Interviewer: What is the target?

Designer: A bacterial 4'-phosphopantetheinyl transferase domain-containing protein, possibly just one domain of it. The site spans several strands, adjoining loops and helices, and both ends of the chain.

Interviewer: The target sequence is MGLDVESIDEANTQAMKSQMTSNELGAFLDLMESEIAGLTVMWSAKEALSKILRCGLTCPFELLAISSLCQNEDYYEGEYLNFKQYKFQSWVMETAVCTVVLPRRTQIEIDMNLIV

The starting design, a 93-residue minibinder, is RKRLSLSSEIFKEAEKIKDEYLEEIKKEGEEPSVKSFKEFFKKKYGEDKNKIKKQLYLFVILKLIKYVFENGGPPNLDFKLRFDPDEFVFEYN

Co-folded model of the target and the binder:
Amino acid sequence: MGLDVESIDEANTQAMKSQMTSNELGAFLDLMESEIAGLTVMWSAKEALSKILRCGLTCPFELLAISSLCQNEDYYEGEYLNFKQYKFQSWVMETAVCTVVLPRRTQIEIDMNLIV
Amino acid sequence: RKRLSLSSEIFKEAEKIKDEYLEEIKKEGEEPSVKSFKEFFKKKYGEDKNKIKKQLYLFVILKLIKYVFENGGPPNLDFKLRFDPDEFVFEYN
């Protein structure tokens, strides 16, 4: 199980974009109302996967490309192009994104009303 | 490519909170639960539901889920993990 948390910060826009493929940017940024929130979700999904693979900075983020992304009521959910055995779930909070990477058939459901 | 960093402070604080909680319930001979963690978190950090505390709370919950998986969770990950007020709930396929 991989975990990551990332601040939503406009200053990170170009750095995050530089690590995404044209396909990812074209396919997924339109799904979100905020460009930086979408970039942060994708970045956090790649960071969390890299912790499972234990590759650190040696794995190009292009190899960790996201192949699907959809919104559920409380979180975003997606899969990876080259690592089909994994999925991610991301909760977009006001100032941060929390992401977990799980085996493809695993689901975490959190009642966000119980957190608030 | 460099790691973007604010997350290291959040990671360290979340790990500290998790360890303190687990130590407290171990002294009581109890298992981790969302309800008992919610009471622990309120006791330590108050009922103020500001945005930073909500984010920290969620991330500590995710760390607790990871802890449960590593220390006695099902060996097969083909299941659904749910939270309820009192316990971690596992649903199997």

What evidence do we have?

Designer: Every structure and outcome here is computed, and none rests on a binding measurement. Each candidate edits the best design so far and is compared with it.

Interviewer: We begin with p.Lys54Pro and p.Lys66Asn, in the binder's third helix.

Designer: Lys54 rests on target Val116, and Lys66 on target Met1 and Leu3. The predicted effect is negative, so both lysines stay. The model finds no reliable placement; proline may disrupt the helix, though Asn66 could also contribute.

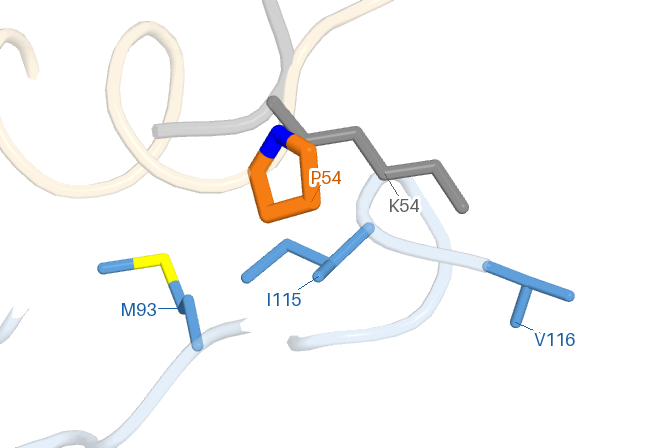
Binder p.Lys54Pro near target Met93, Ile115 and Val116, with the old side chain gray, the new one orange and target residues blue. Each close-up shows one of several predicted models, with close polar atoms joined by dashes; only those that persist from model to model count as bonds in the text.

Interviewer: What about p.Lys54Arg with p.Asp84Ser?

Designer: Lys54 meets target Val116, while Asp84, in the first strand, has no lasting partner. This candidate is more likely to bind, by the model, and is kept. Arg54 covers target Ile115 too, and binder Phe83 and Pro85 gain target Ile110 and Leu114. Ser84 stays unengaged. Wider hydrophobic coverage may explain the gain.

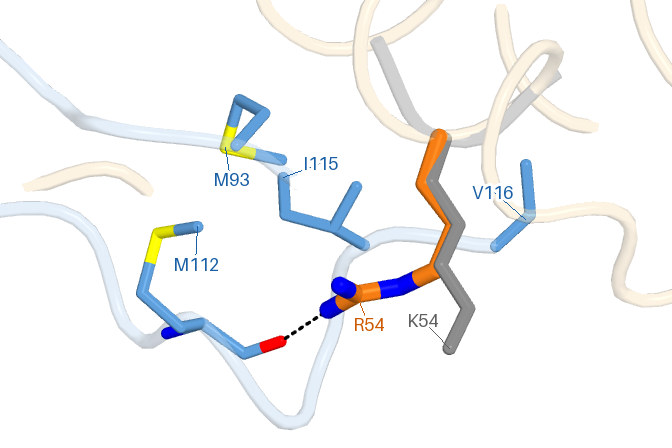
Binder p.Lys54Arg with target Met93, Met112, Ile115 and Val116.

Interviewer: Next come p.Phe11Glu, p.Tyr57Gln and p.Phe79Tyr.

Designer: Phe11, in the first helix, touches target Val5; Tyr57 lies against target Ile115 and Val116; Phe79 meets target Thr106 and hydrogen-bonds to Gln107. Together the edits are expected to help, and they carry forward. Gln57 hydrogen-bonds to the backbone of target Leu114 and Val116, perhaps securing the target's tail. Glu11 only grazes Val5, and Tyr79 keeps Thr106.

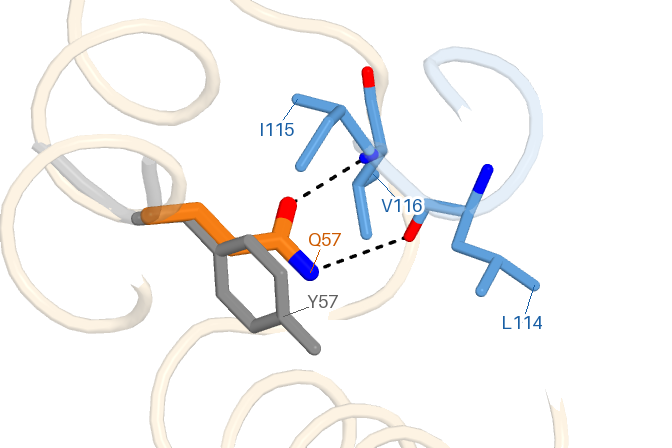
Binder p.Tyr57Gln with target Leu114, Ile115 and Val116.

Interviewer: And p.Lys51Pro with p.Leu81Ile?

Designer: Lys51 forms a salt bridge with target Glu94. Leu81 contacts target Thr106 and Ile108 and pairs its backbone with Gln107 and Glu109. The candidate comes out ahead in the prediction and is adopted. Pro51 still touches Glu94, while Ile81 makes only faint contact, so the contacts don't explain it. Possibly proline suits the helix's beginning and isoleucine suits the strand.

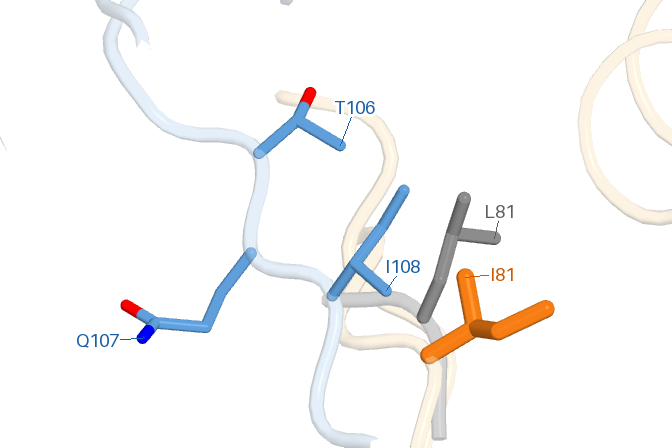
Binder p.Leu81Ile with target Thr106, Gln107 and Ile108.

Interviewer: How do p.Ser7Gly, p.Gln57Arg and p.Glu87Lys fare?

Designer: Binder Ser7 hydrogen-bonds to target Glu6, Gln57 holds target Ile115 and Val116, and Glu87 has no regular partner. The predicted effect is neutral, and none is kept. Gly7 and Arg57 merely brush the target, but binder Arg3 and Leu6 gain hydrogen bonds that may compensate.

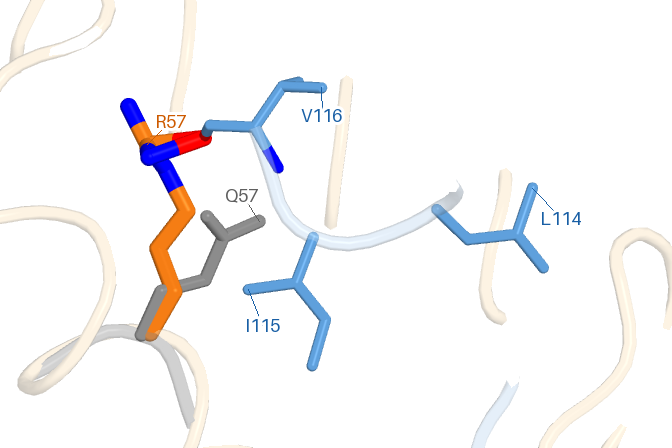
Binder p.Gln57Arg with target Leu114, Ile115 and Val116.

Interviewer: Then p.Lys63Phe and p.Phe83Leu?

Designer: Lys63 leans on target Leu3; Phe83 has no consistent contact at this point. The pair is expected to reduce affinity and is dropped. Phe63 keeps Leu3, and Leu83 engages target Glu109 and Ile110, while binder Ile65 loses Ile110. These exchanges give no clear cause.

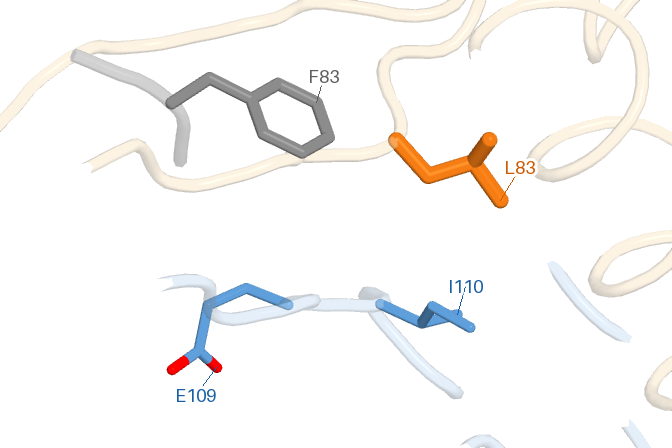
Binder p.Phe83Leu with target Glu109 and Ile110, the old binder overlaid on the new pose.

Interviewer: What happens with p.Pro51Asn, p.Ile61Trp and p.Leu62Trp?

Designer: In the third helix, Pro51 meets target Glu94, Ile61 target Ile110, and Leu62 target Leu3 and Trp91. This candidate is far less likely to bind, by the model, and is discarded. Asn51 moves to target Thr95, Trp61 to Ile115, and Trp62 spreads from Leu3 to Met112. The binder shifts, and its Arg54 loses the target's tail. The tryptophans probably crowd a surface that fits smaller side chains.

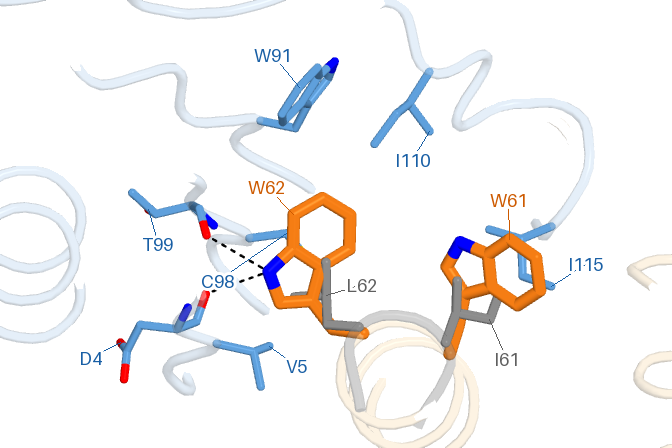
Binder p.Leu62Trp and p.Ile61Trp with target Asp4, Val5, Trp91, Cys98, Thr99, Ile110 and Ile115, the old binder overlaid on the new pose.

Interviewer: Consider p.Pro51Ser, p.Leu58Gln and p.Glu70Arg.

Designer: Pro51 touches target Glu94, Leu58 nestles against target Trp91, Met93 and Cys98, and Glu70 skims target Met1. The predicted effect is strongly negative, so they are rejected. No dependable complex emerges. Putting polar glutamine into that hydrophobic patch is the likeliest cause, though it isn't tested alone.

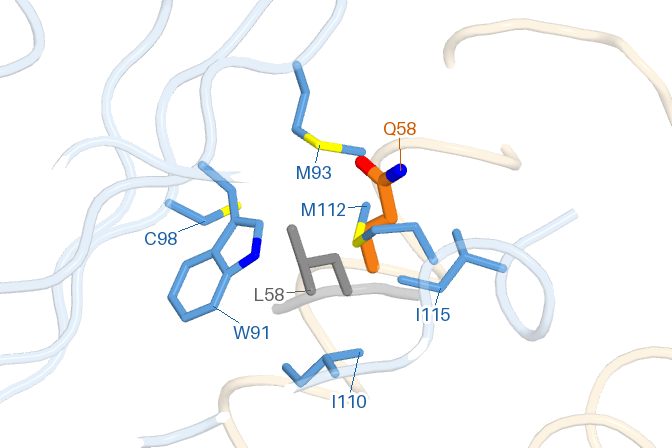
Binder p.Leu58Gln, overlaid on the earlier pose, with target Trp91, Met93, Cys98, Ile110, Met112 and Ile115.

Interviewer: What of p.Arg54Lys, p.Gln55Val and p.Arg82Lys?

Designer: Arg54 covers target Met93, Ile115 and Val116. Gln55 touches Met93 and hydrogen-bonds to target Thr95 and Ala96. Arg82 hardly reaches target Glu109. The prediction comes out about level, so nothing changes. Lys54 loosens, Val55 touches Met93 and Ala96, and Lys82 pairs its backbone with target Gln107. Glutamine's hydrogen bonds appear dispensable, unless gains elsewhere mask their loss.

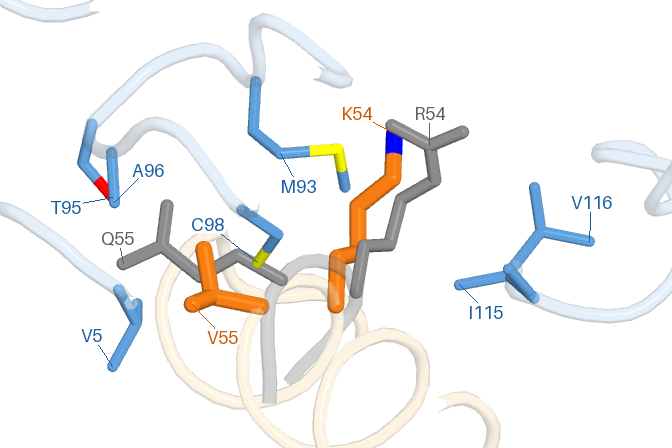
Binder p.Gln55Val and p.Arg54Lys with target Val5, Met93, Thr95, Ala96, Cys98, Ile115 and Val116.

Interviewer: Now p.Gln55Val comes with p.Leu6Phe and p.Lys42Glu.

Designer: Gln55 has those same partners, Leu6 grazes target Ser7, and Lys42, in the second helix, is unengaged. The set is expected to enhance affinity and is retained. Phe6 lies across target Glu6, Ser7 and Ala96, Glu42 reaches target Val116, and Val55 again meets Met93 and Ala96. The ring's broader coverage may help, but no edit is isolated.

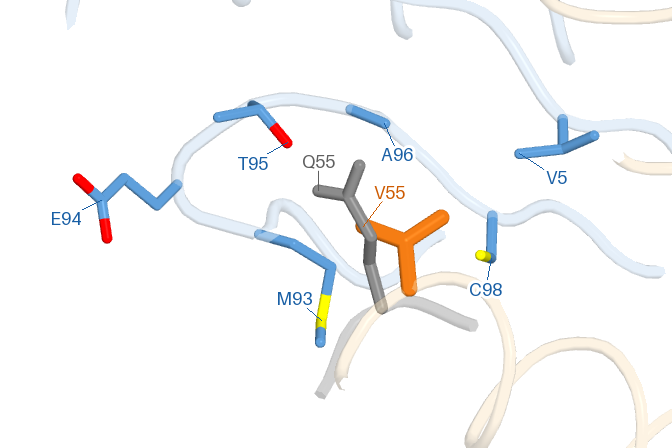
Binder p.Gln55Val with target Val5, Met93, Glu94, Thr95, Ala96 and Cys98.

Interviewer: How about p.Ser7Lys, p.Ile65Tyr and p.Tyr79Ser?

Designer: Binder Ser7 hydrogen-bonds to target Val5 and Glu6, Ile65 contacts target Met1, Ile108 and Ile110, and Tyr79 touches target Thr106. The model finds binding about as likely as before, and they aren't adopted. Lys7 forms salt bridges with target Asp4 and Glu6 but approaches the like-charged target Lys51. Tyr65 trades Met1 for a hydrogen bond to target Glu109, and Ser79 disengages. Gains and losses may cancel.

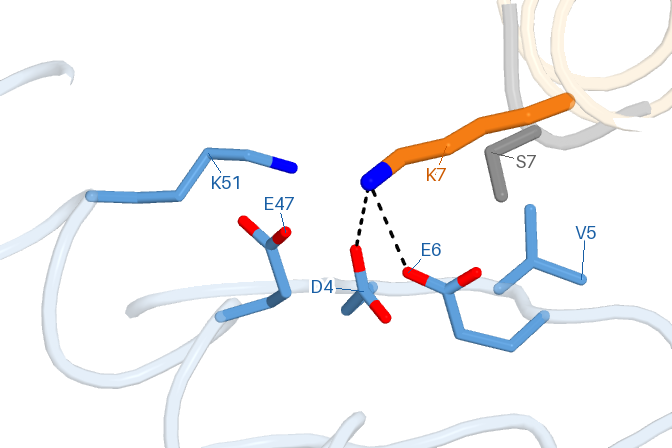
Binder p.Ser7Lys with target Asp4, Val5, Glu6, Glu47 and Lys51.

Interviewer: And p.Val34Ala, p.Asp48Leu and p.Gly73Ala?

Designer: Val34, in the second helix, touches target Leu114; the other two sit in loops without stable target contacts. The predicted effect is positive, making this the best design so far. Ala34 keeps Leu114, and the loop positions remain unengaged. Binder Pro51 gains target Thr95, and binder Ile61 and Phe83 gain target Ile110, suggesting an indirect improvement in fit.

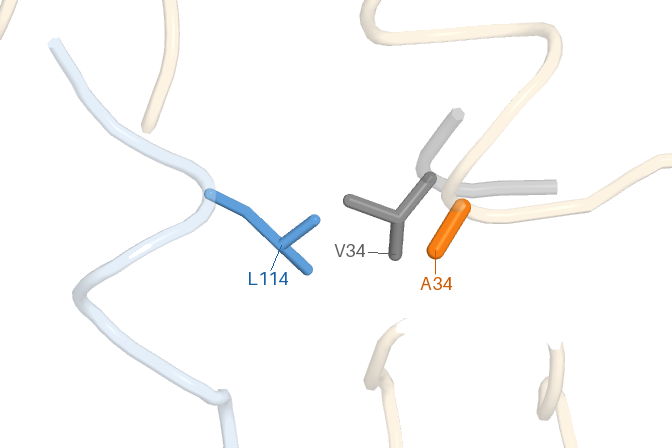
Binder p.Val34Ala with target Leu114.

Interviewer: Suppose p.Ser7Lys joins p.Lys63Leu and p.Phe88Leu.

Designer: Binder Ser7 bonds to target Val5 and Glu6, Lys63 meets target Leu3, and Phe88 has no settled target partner. These are expected to hurt and are left out. Lys7 again finds both acids and target Lys51, and Leu63 keeps Leu3. Binder Ala34 and Phe83 lose target Leu114, and Phe83 its backbone bond to target Asp111, which may account for the decline.

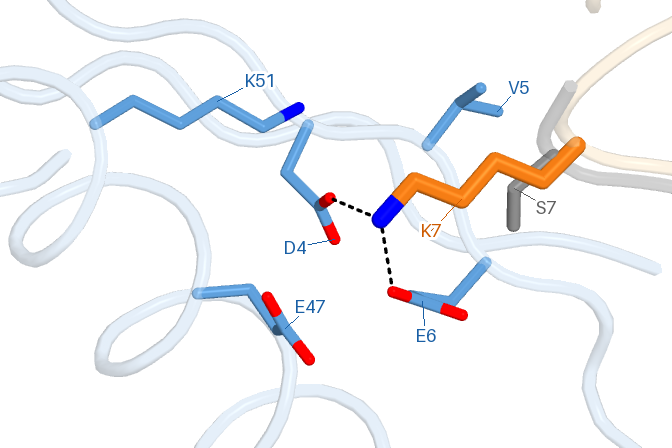
Binder p.Ser7Lys with target Asp4, Val5, Glu6, Glu47 and Lys51.

Interviewer: What do p.Lys2Arg, p.Glu9Arg and p.Lys49Asp do?

Designer: Lys2 just brushes target Glu47; Glu9 and Lys49 have no persistent partners. Expected affinity is essentially unchanged, so the originals stay. None of the replacements engages the target, probably why even charge reversals matter little.

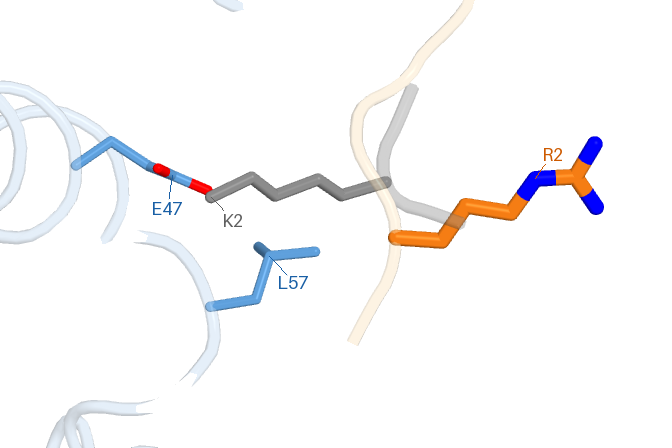
Binder p.Lys2Arg with target Glu47 and Leu57.

Interviewer: Take p.Lys38Gln, p.Pro51His and p.Phe59Ile.

Designer: Lys38 touches target Leu114, Pro51 target Glu94 and Thr95, and Phe59 spans target Leu3, Asp4, Val5 and Cys98. The candidate comes out behind in the prediction and is set aside. Gln38 adds a hydrogen bond to Leu114, but His51 keeps only Thr95, and Ile59 only Val5 and Cys98. Isoleucine may be too small to replace the ring.

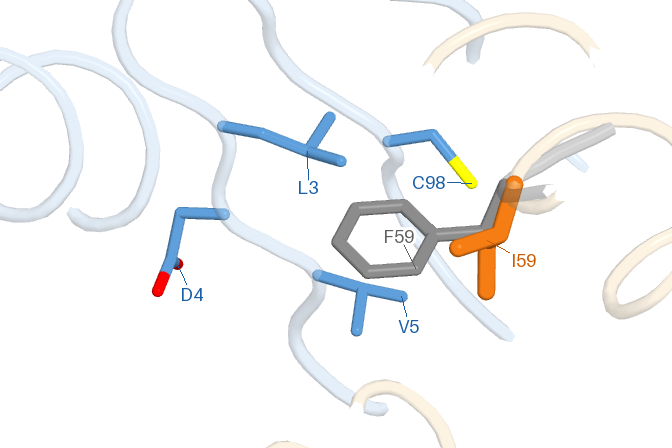
Binder p.Phe59Ile with target Leu3, Asp4, Val5 and Cys98.

Interviewer: And p.Lys2Ile, p.Ser7Lys and p.Arg54Phe?

Designer: Lys2 skims target Glu47, binder Ser7 bonds to target Val5 and Glu6, and Arg54 covers target Ile115 and Val116, hydrogen-bonding to the latter's backbone. By the model, this candidate is less likely to bind, and it isn't kept. Ile2 is unengaged. Lys7 adds target Glu47 to its salt bridges, still near target Lys51. Phe54 preserves the packing but loses the hydrogen bond, and binder Pro51 leaves target Glu94; either loss could contribute.

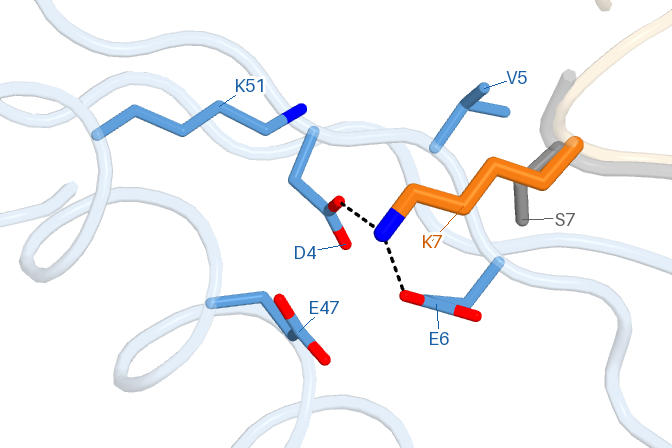
Binder p.Ser7Lys with target Asp4, Val5, Glu6, Glu47 and Lys51.

Interviewer: Which design is best overall?

Designer: The one completed by p.Val34Ala, p.Asp48Leu and p.Gly73Ala. It comes out far ahead of the start in the prediction, with a confidently modelled interface.

Its sequence is RKRLSFSSEIEKEAEKIKDEYLEEIKKEGEEPSAKSFKEFFEKKYGELKNPIKRVLQLFVILKLIKYVFENGAPPNLDYKIRFSPDEFVFEYN

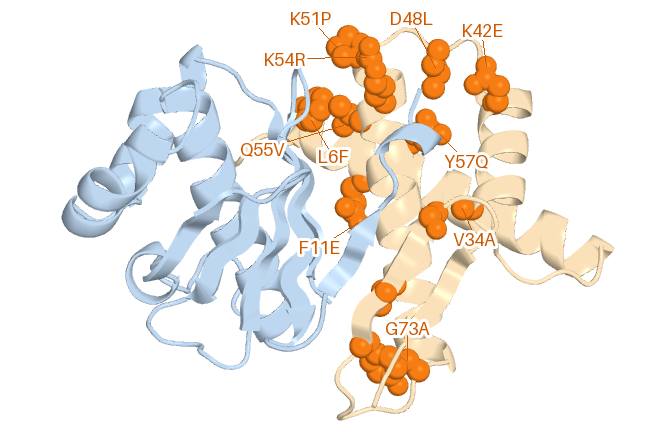
The final complex, with the target pale blue, the binder pale orange and side chains that differ from the start as orange spheres.

Interviewer: What does this target want from a binder?

Designer: The predictions favor a helix with well-fitted hydrophobic side chains: binder Leu58, Phe59 and Leu62 over target Leu3, Val5, Trp91, Met93 and Cys98, with binder Ile61 and Ile65 against target Ile110. Binder Pro51, Val55 and Phe6 cover the stretch from target Met93 to Ala96.

At the target's tail, they favor side chains that both pack and hydrogen-bond, like binder Arg54 and Gln57. Binder Tyr79, Ile81 and Phe83 pair their backbone with target Gln107, Glu109 and Asp111, and binder Arg3 and Asp78 form salt bridges with target Glu47 and Arg105.

Since the edits come in groups, the warnings are inferences. The predictions discourage binder proline at 54, a polar residue at 58, a smaller one at 59, paired tryptophans at 61 and 62, and swapping Lys63 for a hydrophobic residue. Lysine at binder position 7 adds salt bridges, yet no candidate carrying it is predicted to improve.